Interviewer: The binder covers a patch of loops, strands and a short stretch of helix on a bacterial acyl-ACP thioesterase N-terminal hotdog domain-containing protein.

The target sequence is: MRIFTQEIIVEVQDIDIQKRVSNLCYVQWMQDLAIQHSTSVGWSMERYEAVGQSWVVRQHTITYKRPAFLGEVITAATWVSAFAPRQSLRRYLFWRGADKTLLAEAETNWVYIDLKSGRPIRLPDELRAAFETVEDNSEVLRLLRK

The starting minibinder, 94 residues long, is: SDFYGFPPDADDIRAFKVGVKNVIKILKKKIKAAEKSGSKALPTIKKTLKVAQQAEKDGKKSDAKFLKANGKVVEAAQKLLKMERKVAKEAAQQ

This is the structural model for those sequences.
Amino acid sequence: MRIFTQEIIVEVQDIDIQKRVSNLCYVQWMQDLAIQHSTSVGWSMERYEAVGQSWVVRQHTITYKRPAFLGEVITAATWVSAFAPRQSLRRYLFWRGADKTLLAEAETNWVYIDLKSGRPIRLPDELRAAFETVEDNSEVLRLLRK
Amino acid sequence: SDFYGFPPDADDIRAFKVGVKNVIKILKKKIKAAEKSGSKALPTIKKTLKVAQQAEKDGKKSDAKFLKANGKVVEAAQKLLKMERKVAKEAAQQ
Repeated sequence: MRIFTQEIIVEVQDIDIQKRVSNLCYVQWMQDLAIQHSTSVGWSMERYEAVGQSWVVRQHTITYKRPAFLGEVITAATWVSAFAPRQSLRRYLFWRGADKTLLAEAETNWVYIDLKSGRPIRLPDELRAAFETVEDNSEVLRLLRK
Repeated sequence: SDFYGFPPDADDIRAFKVGVKNVIKILKKKIKAAEKSGSKALPTIKKTLKVAQQAEKDGKKSDAKFLKANGKVVEAAQKLLKMERKVAKEAAQQ
């Protein structure tokens, strides 16, 4: 699937001292979504380990637009926006369907490495082929507005 | 209100009220499960539900009363989480 979506119910451990979803919680959700999307297209953590390779984060960029609160339902979406020979750009939208509000948007620059050397390496063709890219975020917004 | 809902505006308060309804639904399911298992968490779950139901009632009266009551829901949920973790730890030691 090109666009991976998941509903998240905000739980009390997600809430900071200000009684809103923690900004750190979004980082955890982004990592979890990336792993789940990769697994859904046949590239599980076990498969990466078996080939001695892995993705590592170079950079997260997160824009927090509106607060979210205990008990709310967030629709999270993630997709790969672009590949380079040894990198990928992953994007995320965090959506509150109840009032059609964009809560946050984010991106991650991932670098593909060899686990023994720690050096950046070229993505296997079969790994690259597993992820159909979505360059235009408008397709994802149309999906979320349904 | 400001950019991040400080203080909460009408839209933020509506979102809080939707969240409380979901919390109540979840707590009712937890009560049924805890009754079947004989969990030591059952009294704390019931107390948390009572607090959440009071916040829902207060929300029908005024936004100010709701905000105060909703703060108590978060605090009660935090105490419940600690109890649930204690119960789970004791079960794993069996």

How do they meet?

Designer: The binder's opening loop lies against target R20, Y64 and R66. Its first helix runs past target R66 and F69 through G71, and its third helix meets target V12 and K19. All structures and binding changes here come from computation, not measurement.

Interviewer: Each step builds on the current lead, the best design so far. The first is D12F/N22Y. Binder D12 forms a salt bridge with target R66 and touches F69, while binder N22 hydrogen-bonds to the backbone of target G71. What happens?

Designer: There is a large predicted loss, with no reliable placement of the binder. Trading two polar contacts for bulky rings may explain it, but neither substitution can be blamed individually.

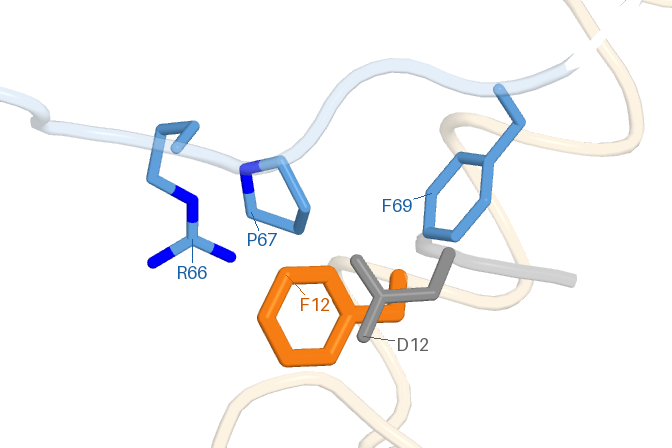
Binder D12F is shown near target R66, P67 and F69, with the old side chain gray, the new one orange and target residues blue. Throughout, dashed lines are the polar contacts of just the one model drawn; the text counts only contacts that most of the models share.

Interviewer: What about G19S, where the binder's glycine only grazes target L70, G71 and E72?

Designer: Predicted affinity is about the same, so the glycine stays. Serine hydrogen-bonds to the backbone of target L70, but binder Y4 and G5 lose their backbone hydrogen bonds to target R20. These changes may cancel.

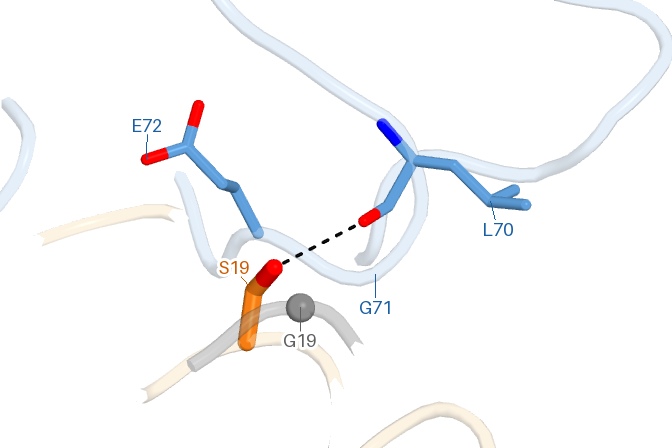
Binder G19S is shown with target L70, G71 and E72.

Interviewer: In the binder's third helix, V74 rests against target K19. How does V74W fare?

Designer: It comes out far behind in the prediction. No dependable bound structure emerges, so I can only infer that tryptophan is too bulky here.

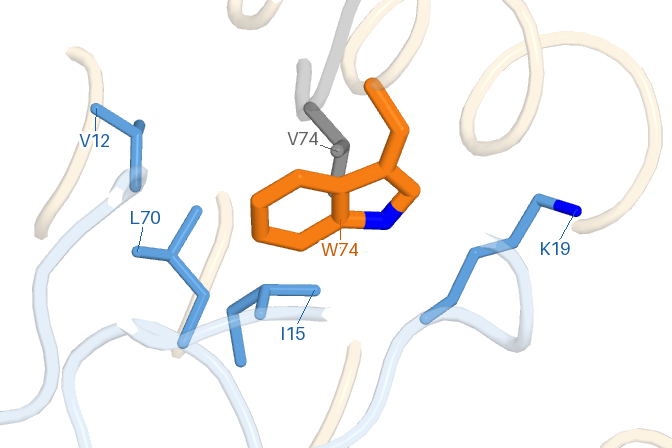
Binder V74W is shown with target V12, I15, K19 and L70.

Interviewer: And F3E/A15G? Binder F3 skims target Y64, K65 and R66, and binder A15 sits against target F69.

Designer: The pair is computed to be strongly unfavorable, and the binder's position becomes uncertain. Glycine removes a contacting methyl group and may loosen the first helix, though the new glutamate could also contribute.

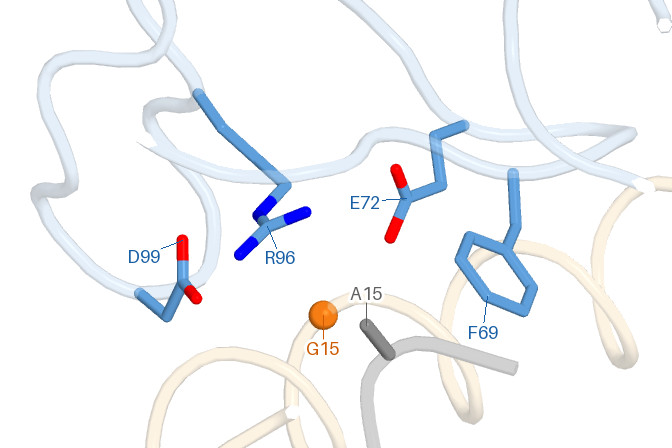
Binder A15G is shown with target F69, E72, R96 and D99.

Interviewer: D11, in the binder's first helix, has no consistent target contact. What does D11K do?

Designer: Predicted affinity increases, and this becomes the current lead. The lysine hydrogen-bonds to target T101 and the backbone of target D99. The binder shifts, its D12 gaining a salt bridge to target R96 and its F16 reaching target P67 and A68, while some opening-loop contacts disappear. Lysine's length and positive charge probably suit the area around acidic D99 better than a short aspartate does.

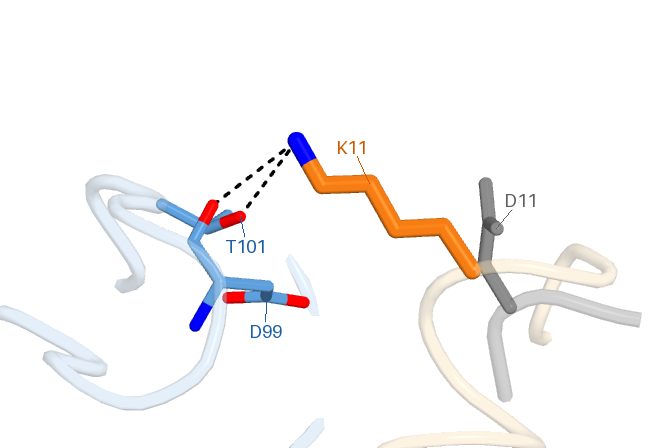
Binder D11K is shown with target D99 and T101.

Interviewer: In this lead, binder F3 has no lasting hold on the target. What about F3N?

Designer: The prediction hardly moves, and the substitution is not kept. Asparagine just brushes target R66, and binder F6 regains contact with target Q18 and R20. The ring at binder position 3 seems dispensable.

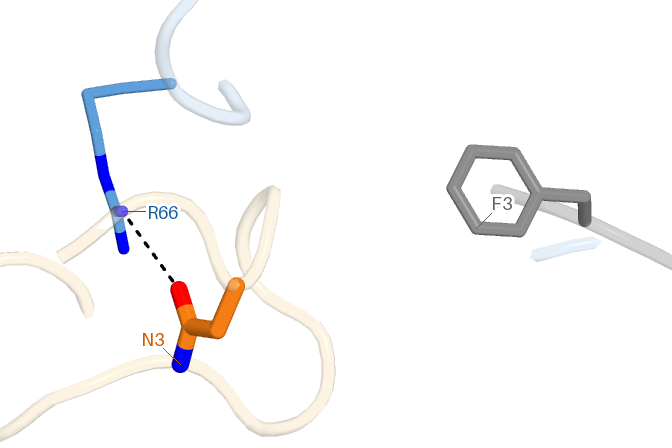
Binder F3N is shown near target R66, with the old binder overlaid on the new pose.

Interviewer: Binder D12 now pairs with target R66 and R96 and touches P67. How does D12K compare?

Designer: Predicted affinity decreases sharply, leaving no trustworthy pose. The likely cause is a positive charge placed beside two arginines, replacing attraction with repulsion.

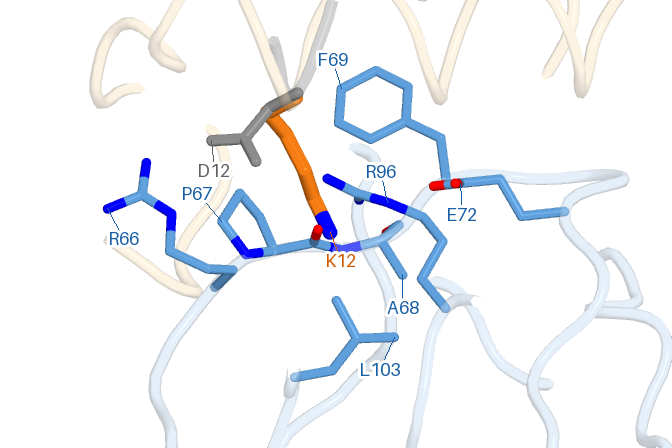
Binder D12K is overlaid on the earlier design's pose, near target R66, P67, F69 and R96.

Interviewer: F16, in the binder's first helix, lies across target P67, A68, F69 and E72. What follows from F16L?

Designer: A predicted gain, so it joins D11K in the current lead. Leucine keeps only target F69, while binder F6 returns to target Q18 and R20. Binder K11 loses its hydrogen bond to target D99 and approaches the like-charged R66, and binder D12 loses its bridge to target R96. A smaller side chain may let the binder settle better, but the contacts do not clearly explain the gain.

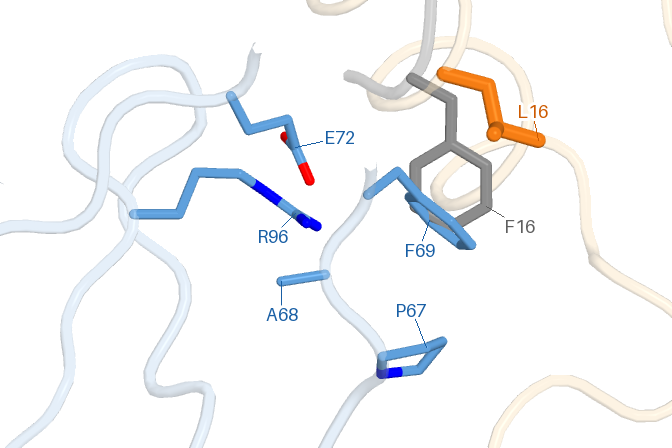
Binder F16L is shown with target P67, A68, F69, E72 and R96.

Interviewer: Binder D12 still bridges to target R66, and it touches P67 and F69. What about D12V?

Designer: It falls far behind in the prediction, without a convincing bound arrangement. Valine is uncharged, so repulsion is apparently not needed for a loss here. Every variant replacing this aspartate gives up the salt bridge, which is the likely common cause.

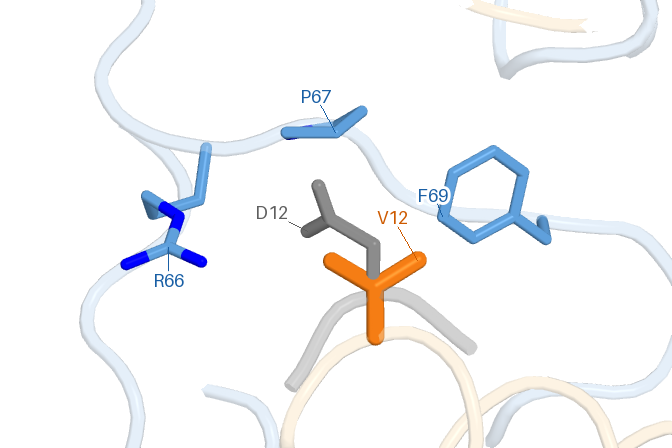
Binder D12V is shown with target R66, P67 and F69.

Interviewer: D9, in the binder's opening loop, also forms a salt bridge with target R66. How does D9F do?

Designer: The result is a large predicted loss, and the binder cannot be placed with confidence. Phenylalanine offers no negative charge, which suggests that target R66 needs both aspartates.

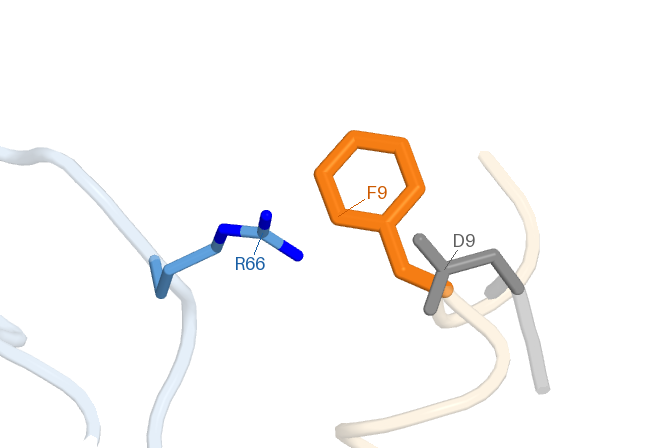
Binder D9F is shown with target R66.

Interviewer: Take F6K/V74W. Binder F6 leans on target Q18 and R20, and binder V74 on target K19.

Designer: Together they are computed to be highly unfavorable. Lysine makes a backbone hydrogen bond to target R20, and tryptophan touches target I15 and K19. However, binder Y4, G5 and A15 lose contacts with target K65, R20 and F69, respectively. Tryptophan may push the binder out of place, consistent with its earlier result alone, but the lysine's share is unknown.

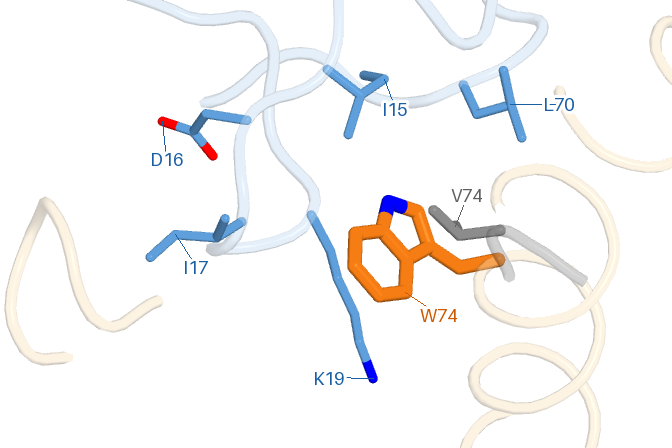
Binder V74W is shown with target I15, D16, I17, K19 and L70.

Interviewer: Binder Y4 spreads over target Y64, K65, R66 and P67. What does Y4I bring?

Designer: Predicted affinity decreases, so tyrosine stays. Isoleucine makes a backbone hydrogen bond to target R20 but loses the ring's packing. Its short, branched shape probably covers this stretch poorly.

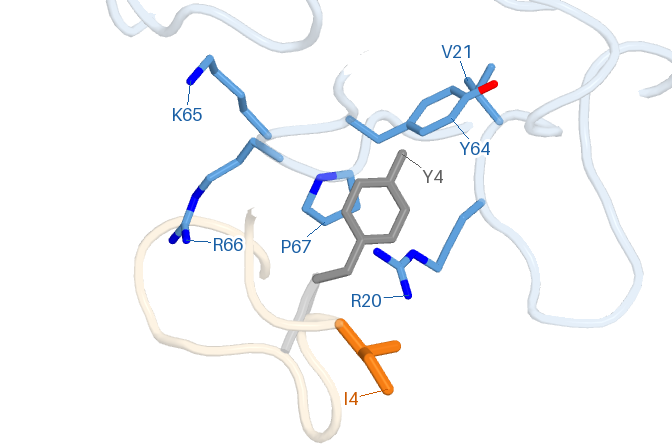
Binder Y4I is shown with target R20 and Y64 through P67.

Interviewer: How about L16M/V74I? Binder L16 touches target F69, and binder V74 touches target K19.

Designer: The pair comes out ahead in the prediction, and both enter the current lead. Methionine keeps target F69, while isoleucine keeps target K19 and adds I15. A modest increase in hydrophobic reach may improve the fit, although neither substitution is assessed alone.

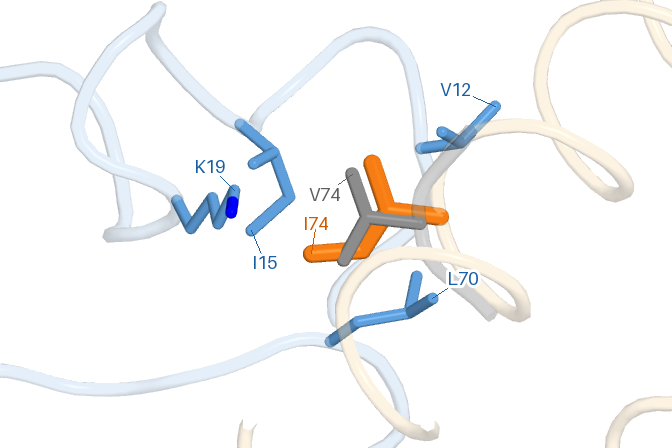
Binder V74I is shown with target V12, I15, K19 and L70.

Interviewer: A77, in the binder's third helix, meets target V12. What happens with A77M?

Designer: It is computed to be roughly neutral, and alanine stays. Methionine reaches target L70 as well as V12, but restraining a flexible side chain may offset the added packing.

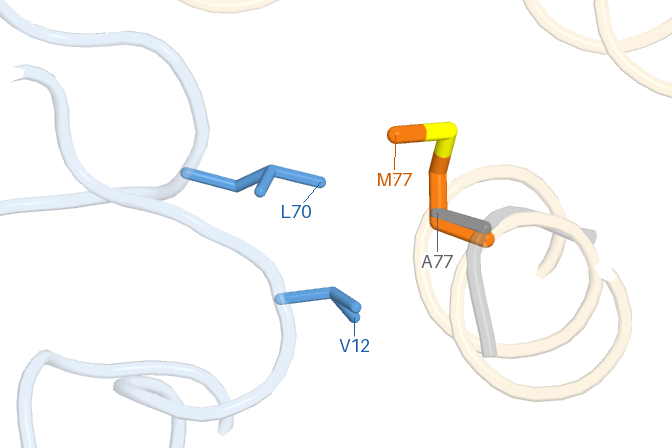
Binder A77M is shown with target V12 and L70.

Interviewer: And Y4F/V23T? Binder Y4 covers target Y64 through P67 and makes a backbone hydrogen bond to R20, while binder V23 rests on target L70.

Designer: Predicted affinity is essentially unchanged, as is the current lead. Phenylalanine only skims target R20, and threonine has faint contact with target L70 and G71. The contacts do not explain why losing so much packing costs so little.

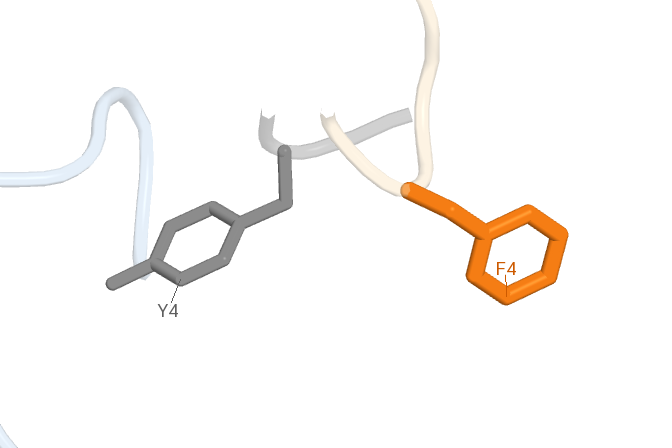
Binder Y4F is shown with the old binder overlaid on the new pose and no target residue close enough to draw.

Interviewer: Y4L/L81F changes that same tyrosine along with binder L81, which touches target V12 and Q13. Where does it land?

Designer: About level in the prediction, so neither is carried forward. Leucine retains the backbone bond to target R20 and contact with K65, while phenylalanine keeps target V12 and Q13. Both may be tolerated, or their effects may offset each other.

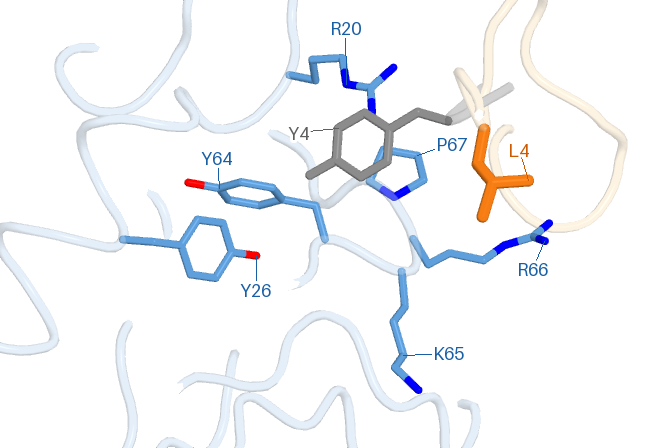
Binder Y4L is shown with target R20 and Y64 through P67.

Interviewer: Binder F6 lies against target Q18 and R20. What does F6E do?

Designer: There is little predicted change, and phenylalanine stays. Glutamate finds no stable partner, and binder Y4 loses contact with target Y64, K65 and R66. This loop's packing may contribute little in the current lead.

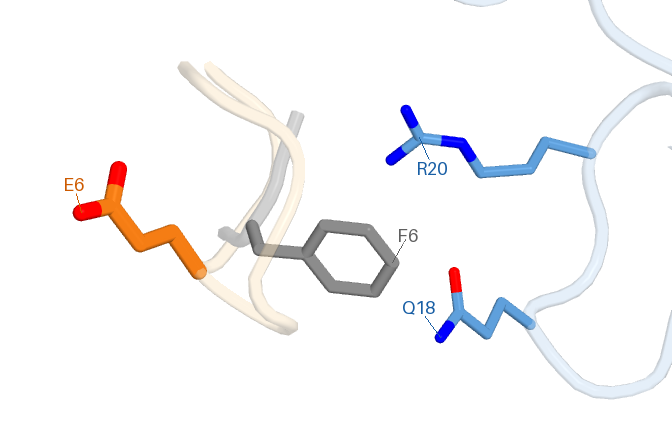
Binder F6E is shown with target Q18 and R20.

Interviewer: Which design is best overall?

Designer: The one carrying D11K/F16M/V74I relative to the start, with position 16 passing through leucine. It shows a large predicted gain over the starting binder, and its interface is modelled with confidence.

Its sequence is: SDFYGFPPDAKDIRAMKVGVKNVIKILKKKIKAAEKSGSKALPTIKKTLKVAQQAEKDGKKSDAKFLKANGKVIEAAQKLLKMERKVAKEAAQQ

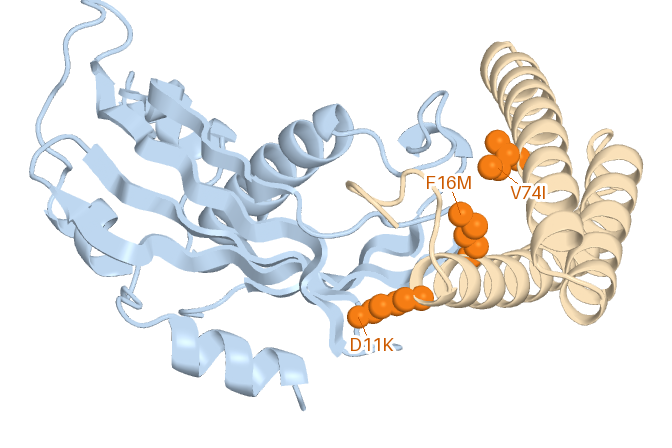
The whole final complex is shown with the target pale blue, the binder pale orange and side chains that differ from the start as orange spheres.

Interviewer: What does this target want from a binder?

Designer: The predictions favor aspartates at binder positions 9 and 12, facing target R66, and lysine at binder position 11, reaching target T101. Against target F69, they favor leucine or methionine over phenylalanine at binder position 16. Binder position 74 suits a modest branched hydrophobe beside target I15 and K19, with isoleucine supported only together with M16. Binder A15 and N22 are sensible to keep, though that evidence comes from paired substitutions.

Binder positions 3, 6, 19 and 77 each accept a substitution with little predicted effect. Position 4 tolerates phenylalanine or leucine in paired changes, but isoleucine brings a predicted loss. Above all, the predictions argue against removing either aspartate's charge or placing tryptophan at binder position 74.